# Mutating a nanobody against TusB

Target, protein TusB from Alteromonadaceae: MILHKLSHSPYSQKNFVSLLTRITDKDGILLTQDATYALSSTEYCQLLLKQTVNVYALEPDTIARGIQPVMSEIQLVDYAEFVTLALKYNNVISW

Starting nanobody, numbered sequentially along the chain: QVQLQESGGGLVQAGGSLRLSCAASGGTFSIDAMGWFRQAPGKEREFVAASNLSGGSTYYADSVRGRFTISRDNAKNTVYLEMNSLKPEDTAVYYCAAGRVYWDGDDGNVTNFFWGQGTQVTVSS

The two are predicted to dock like this:
């Protein structure tokens, strides 16, 4: 099980969709920094949730960008919850 | 450097209960979460439970949900694992882990972990 930490905007990363195909349904996705802009797009949220139900976003990064998430299926997490997710998955890959 | 002291392991019969403790000390930075892993002979280390030390959220592996309870005492930087309805399959070395988040300029928010030496739990049938 892998936690995939995304940090780049889906609007500026040309290979975003193709990279998602590498994520299994046992894996988790964590949106950080500019990747949190995906939270304002139903299309991108649906693409993420198609790969796995385990989709998270850092709350501090979301608030800092003024983002209002459009889908409640994506869980907002604080820094301590990020640490517990990293423990749970025991392998964090940064994109 | 953060140090983790585990205690409470031992031998117990199936259906019994055991309480593990892990105290964190030392270090110059705060701990964001603490948890437990276990490793049975010939198997990979597996996640058991974790507790968020600020917000109180808890997480459990499916194999222990409903039988094990993680709790904490923030004043002592200590977490506990209450293990009930123990099965022979729970036999393992149990490791405490502590973690924090810090900023890495290249990778952004990253996690760092500290590990205990482990305590043996043996469940006889």
């Amino acid at each position: 099980m892998i936690l995939h930490k995304l940090s780049h905007s889906p609007y500026s990363q040309k290979n975003f969709v193709s990279l998602l195909t590498r994520i299994t349904d046992k894996d988790g996705i964590l949106l950080t920094q500019d990747a949190t802009y995906a939270l304002s797009s139903t299309e991108y949220c649906q693409l993420l949730l198609k790969q796995t139900v385990n989709v998270y976003a850092l709350e501090p990064d979301t608030i800092a960008r003024g983002i209002q998430p459009v889908m409640s299926e994506i869980q907002l997490v604080d820094y301590a919850e990020f640490v517990t997710l990293a423990l749970k998955y025991n392998n964090v890959i940064s994109w | 450097q953060v140090q983790l002291q585990e205690s409470g392991g031992g031998l117990v019969q199936a259906g019994g209960s055991l309480r593990l403790s892990c105290a964190a000390s030392g270090g110059t930075f705060s701990i964001d979460a603490m948890g437990w892993f276990r490793q049975a002979p010939g198997k990979e280390r597996e996640f058991v439970a974790a507790s968020n030390l600020s917000g109180g959220s808890t997480y459990y592996a499916d194999s222990v949900r409903g039988r094990f309870t993680i709790s904490r005492d923030n004043a002592k930087n200590t977490v506990y694992l209450e293990m009930n309805s123990l099965k022979p399959e729970d036999t393992a070395v149990y490791y405490c882990a502590a973690g924090r988040v810090y900023w890495d300029g290249d990778d952004g928010n990253v996690t760092n972990f500290f590990w205990g030496q482990g305590t043996q739990v043996t469940v006889s049938s």

All structures and outcomes described here are computed predictions, and none comes from an experiment.

## Trial 1: Phe113Asp

Phe113Asp is predicted to be harmless but no improvement, so the starting design stays. In CDR3, the phenylalanine rests against target Ala86 and Leu87. A carboxylate seems a poor match for that nonpolar patch, but the variant cannot be placed reliably, and its contacts are unknown.

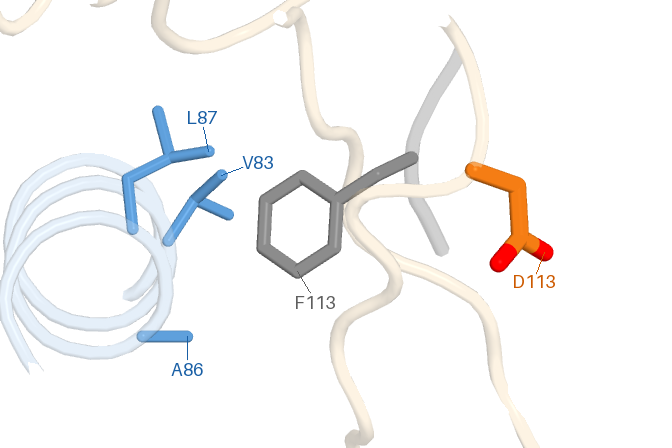
Phe113Asp near target Val83, Ala86 and Leu87, with the old side chain gray, the new one orange and target residues blue. Throughout, dashed lines are the polar contacts of just the one model drawn; only those that persist from model to model count as bonds in the text.

## Trial 2: Asn109Val

The predicted effect of Asn109Val is neutral, and it is not kept. This CDR3 asparagine lies against target Leu58, Tyr79 and Phe82 and makes a backbone hydrogen bond to Lys5. Valine keeps everything but the Leu58 contact, suggesting that the side-chain amide is dispensable.

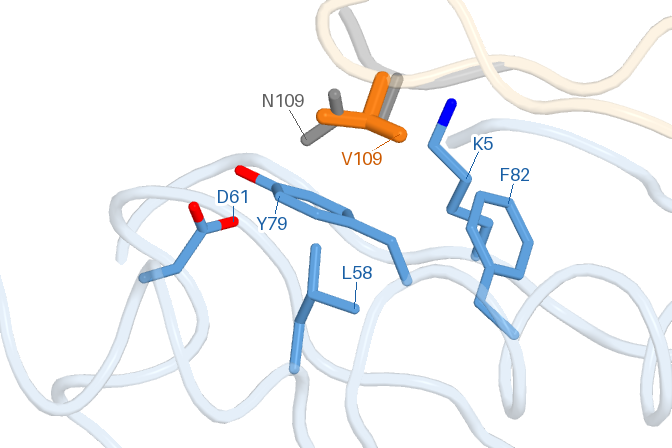
Asn109Val among target Lys5, Leu58, Asp61, Tyr79 and Phe82.

## Trial 3: Asn52Leu and Asn109Ile

Together, Asn52Leu and Asn109Ile are predicted to weaken binding, and both are dropped. Binder Asn52, in CDR2, touches target Ala80, while binder Asn109 sits by target Tyr79 and Phe82. The bulkier hydrocarbon side chains may fit poorly, but there is no dependable pose to show this, and neither can be blamed alone.

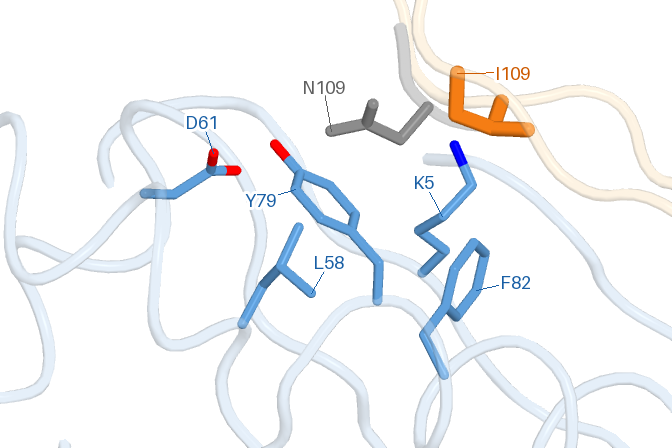
Asn109Ile with target Lys5, Leu58, Asp61, Tyr79 and Phe82.

## Trial 4: Gly35Ser and Val101Pro

The calculation disfavors Gly35Ser with Val101Pro, so the starting design stands. Gly35 in CDR1 only grazes target Leu87, whereas Val101 in CDR3 meets target Tyr79, Phe82 and Val83. The variant's placement is uncertain. Proline could distort the loop, or serine could crowd a spot that has held no side chain.

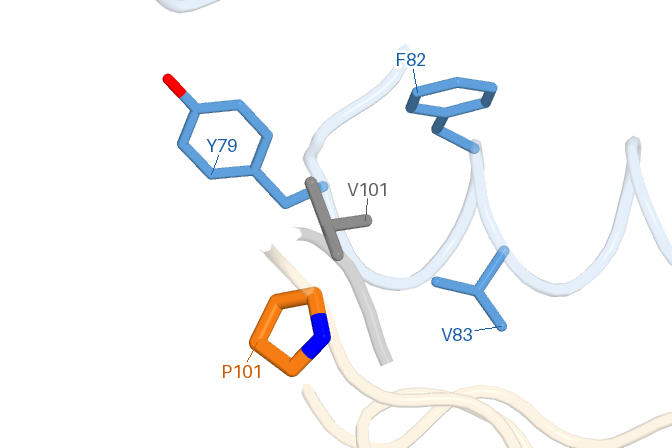
Val101Pro overlaid on the earlier design's pose, beside target Tyr79, Phe82 and Val83.

## Trial 5: Asp107Arg

Asp107Arg makes little predicted difference and is not adopted. This CDR3 position keeps its backbone hydrogen bond to target Lys5, which may be why it tolerates a reversal of side-chain charge. Elsewhere, binder Trp103 gains contact with target Gln33, while binder Asn109 loses its packing against target Leu58, Tyr79 and Phe82.

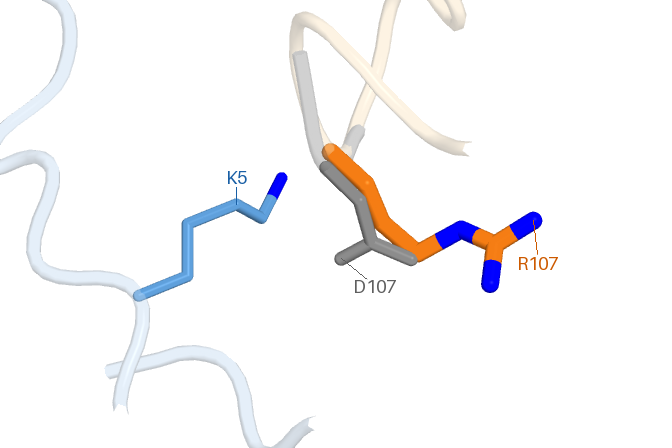
Asp107Arg next to target Lys5.

## Trial 6: Asp32Ile

Asp32Ile comes out level with the best design so far and is set aside. The CDR1 aspartate contacts target Ala80 and Val83, and isoleucine reaches Tyr79 as well. A hydrocarbon side chain is chemically suited to these neighbors, yet the added contact brings no clear predicted gain.

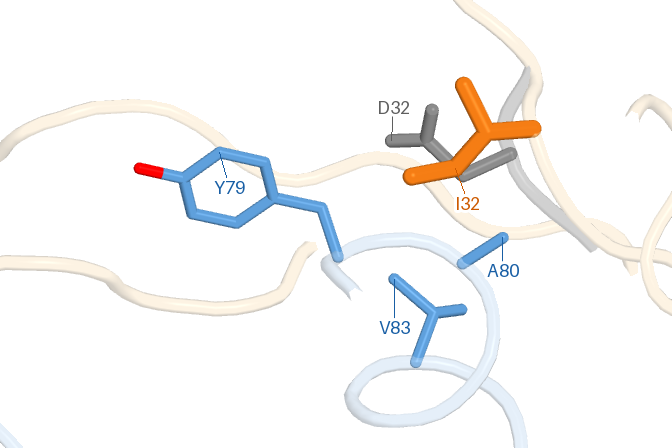
Asp32Ile against target Tyr79, Ala80 and Val83.

## Trial 7: Asn52Trp and Arg100Phe

Combining Asn52Trp with Arg100Phe is predicted to be harmful, and the pair is discarded. Beforehand, binder Asn52 meets target Ala80, and Arg100 in CDR3 just brushes target Val83. No trustworthy pose emerges afterward. Tryptophan may be too large so close to the target helix, though losing the arginine could also matter.

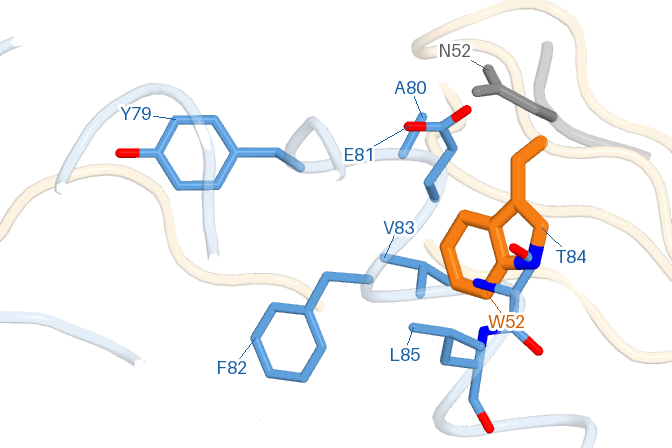
Asn52Trp superimposed on the earlier design's pose, along target residues Tyr79 to Leu85.

## Trial 8: Ser57Gly and Gly99Pro

Ser57Gly with Gly99Pro has a neutral predicted effect and is not carried forward. In CDR2, glycine gives up the serine's hydrogen bond to target Glu81. In CDR3, proline turns a glancing contact with target Val83 into packing against Val83 and Leu87.

Binder Ala50, Tyr59 and Trp103 gain contacts with target Leu87, Leu85 and Tyr79, respectively. However, binder Asp32 loses target Ala80, and binder Val101 loses target Tyr79 and Phe82. The gains and losses plausibly cancel.

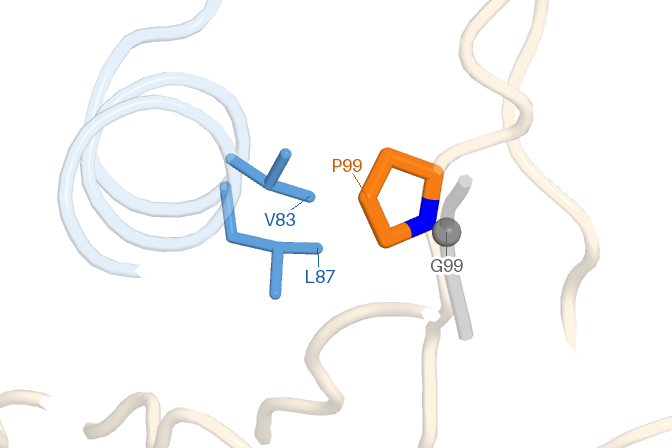
Gly99Pro near target Val83 and Leu87, with the old binder laid onto the new pose.

## Trial 9: Ala33Ile and Asn109Gln

The predicted effect of Ala33Ile plus Asn109Gln is negative, leaving the starting design in place. Ala33 in CDR1 sits against target Val83 and Thr84, where a branched side chain may lack room. Glutamine lengthens the binder side chain facing target Leu58, Tyr79 and Phe82. With the pose unresolved, this trial cannot say which mutation is responsible.

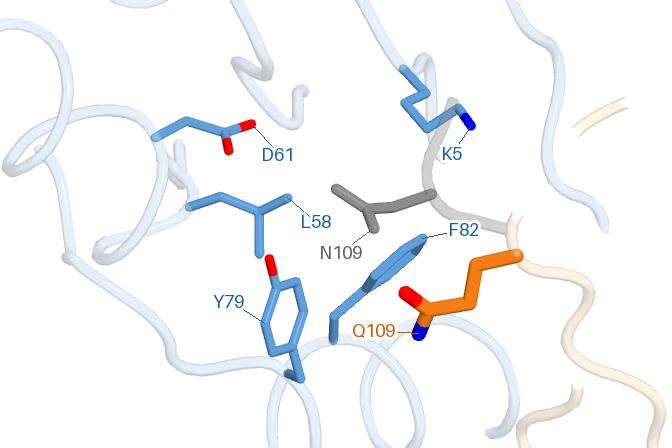
Asn109Gln overlaid on the earlier design's pose, with target Lys5, Leu58, Asp61, Tyr79 and Phe82.

## Trial 10: Ser51Gly and Asn109Gln

Ser51Gly with Asn109Gln is predicted to strengthen binding, and this becomes the best design so far. Glutamine retains the asparagine's contacts and, being one methylene longer, adds a hydrogen bond to target Asp61. CDR2 position 51 only skims target Thr84 before and after. Binder Ala50 also gains target Leu87, and binder Trp103 gains target Gln33.

Either mutation could supply the benefit. The result does suggest that Ala33Ile is the liability in the previous trial.

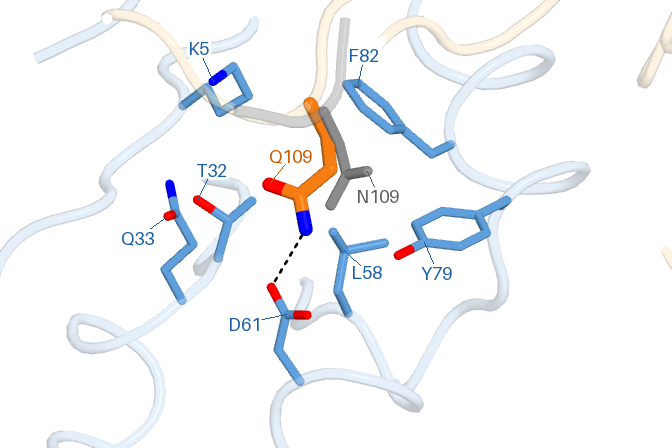
Asn109Gln among target Lys5, Gln33, Leu58, Asp61, Tyr79 and Phe82.

## Trial 11: Met34Lys and Arg100Asn

Met34Lys and Arg100Asn are predicted to be harmless together, with no gain to carry forward. Old and new side chains alike make only marginal contact, CDR1 position 34 with target Leu87 and CDR3 position 100 with target Val83. The modelled interface is essentially unchanged.

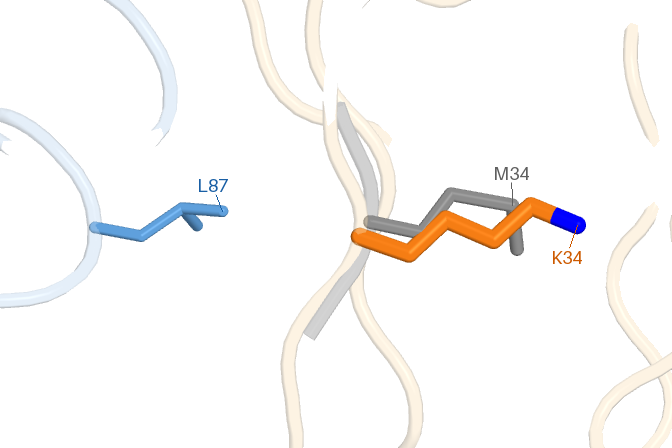
Met34Lys near target Leu87.

## Trial 12: Met34Phe and Tyr59Trp

Met34Phe with Tyr59Trp is disfavored by the calculation and dropped. In the best design so far, Tyr59 of CDR2 lies on target Thr84 and Leu85, while binder Met34 hardly reaches target Leu87. The larger rings might disturb the interface or the nanobody's own packing, but the variant's pose is too uncertain to tell.

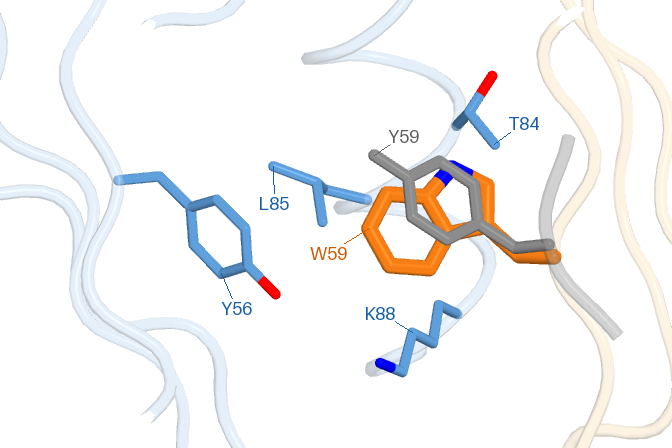
Tyr59Trp with target Tyr56, Thr84, Leu85 and Lys88.

## Trial 13: Gly35Leu and Gln109Leu

Gly35Leu plus Gln109Leu is predicted to be very harmful, and neither is kept. Leucine at binder position 109 cannot form the glutamine's hydrogen bond to target Asp61. At binder position 35, near target Leu87, it adds considerable bulk where glycine has none. Either could contribute, and no reliable pose is available to distinguish them.

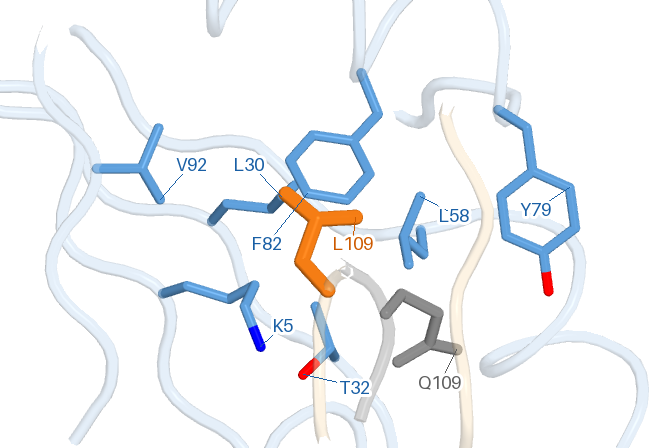
Gln109Leu placed on the earlier design's pose, with target residues including Lys5, Leu58, Tyr79 and Phe82.

## Trial 14: Arg100Ser

On its own, Arg100Ser is predicted to weaken binding, so arginine stays. Both residues scarcely touch target Val83, but binder Trp103 loses target Gln33 and binder Thr111 loses target Ala86. An indirect effect on the shape of CDR3 is plausible. Loss of charge alone is a less likely cause, since asparagine is tolerated here alongside Met34Lys.

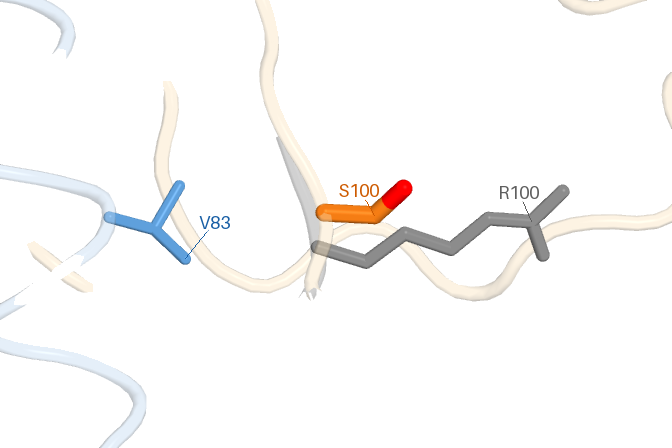
Arg100Ser beside target Val83.

## Trial 15: Asn52Pro and Asn112Ile

The predicted effect of Asn52Pro with Asn112Ile is strongly positive, and both join the best design so far. Where binder Asn52 contacts only target Ala80, proline covers Ala80, Glu81 and Thr84. Its compact ring may fit the helix surface and stiffen CDR2.

CDR3 position 112 has no lasting target contact in either form, though it could contribute indirectly. The gain comes despite binder Ser57 losing its hydrogen bond to target Glu81 and binder Trp103 leaving target Gln33.

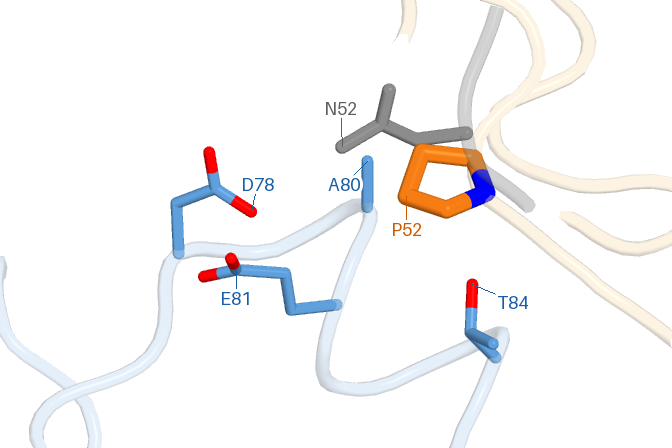
Asn52Pro facing target Asp78, Ala80, Glu81 and Thr84.

## Trial 16: Gln109Asp and Phe113Ile

The calculation is indifferent to Gln109Asp with Phe113Ile, and the pair is not adopted. Binder Gln109 at this stage hydrogen bonds to target Gln33 and Asp61. Aspartate loses those bonds and the target Leu58 contact, and brings a like charge near Asp61. It keeps the backbone bond to target Lys5 and adds a hydrogen bond to Tyr79, which may compensate.

Binder Ile113 holds target Leu87 but not Ala86, and binder Val101 loses target Phe82. The contacts do not fully explain why these losses cost so little.

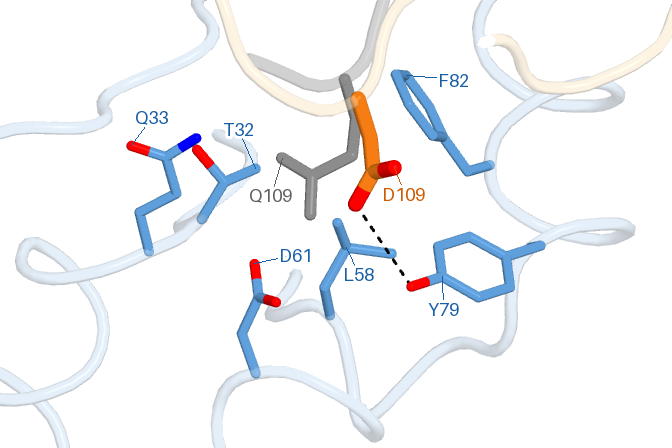
Gln109Asp among target Thr32, Gln33, Leu58, Asp61, Tyr79 and Phe82.

## Trial 17: Asp32Leu

Asp32Leu is predicted to be helpful and is carried forward. Leucine keeps the contacts with target Ala80 and Val83 and adds Tyr79, replacing a charge with hydrocarbon on a largely nonpolar patch. Isoleucine reaches the same residues without benefit in trial 6, so hydrophobicity alone is not the explanation. Leucine's shape or the mutations accepted since then may make the difference.

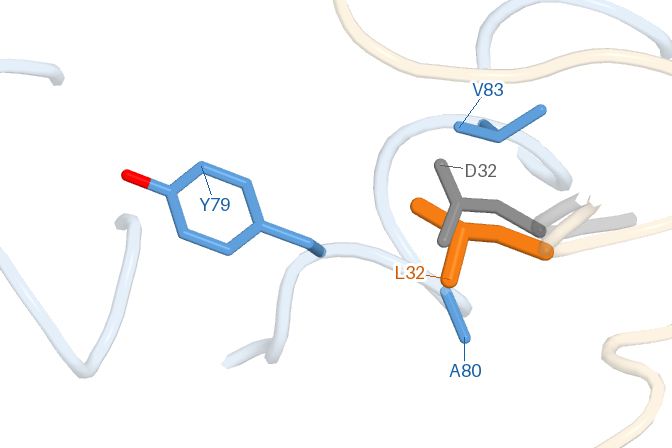
Asp32Leu against target Tyr79, Ala80 and Val83.

## Trial 18: Phe29Ser and Ser57His

Phe29Ser with Ser57His leaves the prediction about the same, and neither is retained. CDR1 position 29 has no persistent target contact either way. Binder Ser57 by now only grazes target Glu81 and Thr84, and histidine grazes just Thr84, so there seems little at stake.

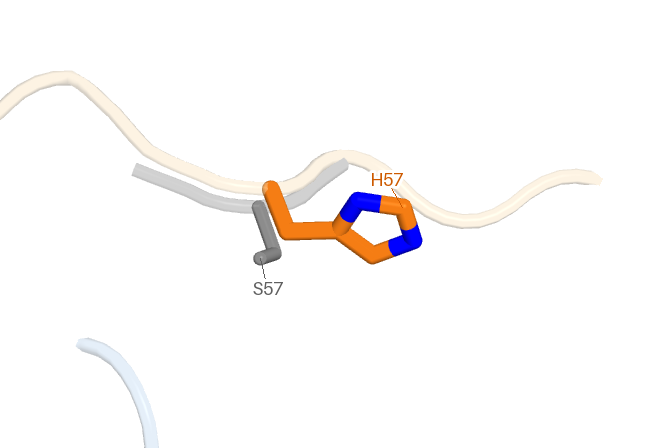
Ser57His, with no target residue close enough to be drawn.

## The resulting design

The best design overall carries Asp32Leu, Ser51Gly, Asn52Pro, Asn109Gln and Asn112Ile. The calculation strongly favors it over the start and models its interface with confidence.

Final sequence: QVQLQESGGGLVQAGGSLRLSCAASGGTFSILAMGWFRQAPGKEREFVAAGPLSGGSTYYADSVRGRFTISRDNAKNTVYLEMNSLKPEDTAVYYCAAGRVYWDGDDGQVTIFFWGQGTQVTVSS

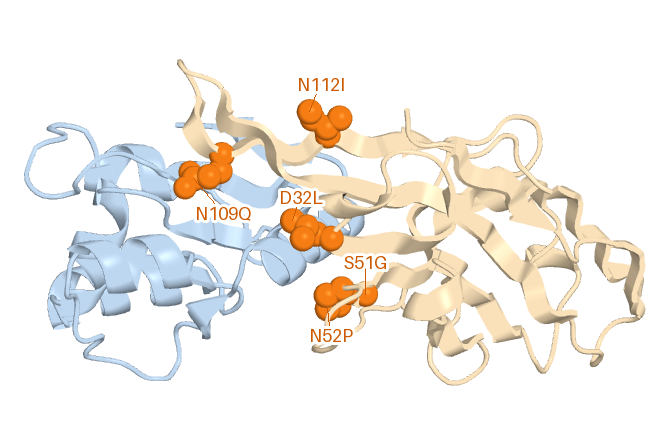
The whole final complex, with the target pale blue, the binder pale orange and side chains that differ from the start as orange spheres.

## What TusB wants from a binder

The predictions favor mostly nonpolar coverage of the target helix from Tyr79 to Lys88. Binder Leu32, Ala33, Pro52 and Val101 cover target Tyr79, Ala80, Phe82, Val83 and Thr84. Binder Ala50, Tyr59, Thr111 and Phe113, with framework Phe37 and Phe47, extend that coverage over target Leu85 to Lys88. Binder positions 107 and 109 make backbone hydrogen bonds to target Lys5, and these survive several side-chain changes.

On the binder, the favored choices are leucine at 32, a compact proline at 52, and a glutamine at 109 that reaches target Asp61, although valine and aspartate are tolerated there. Only the leucine's benefit is isolated. Pro52 is favored together with Ile112, and Gln109 together with Gly51.

The predictions argue against serine at binder position 100. More tentatively, because the evidence comes from paired mutations, they disfavor enlarging binder Ala33, Gly35 or Tyr59, placing leucine or tryptophan at 52, and placing proline at 101.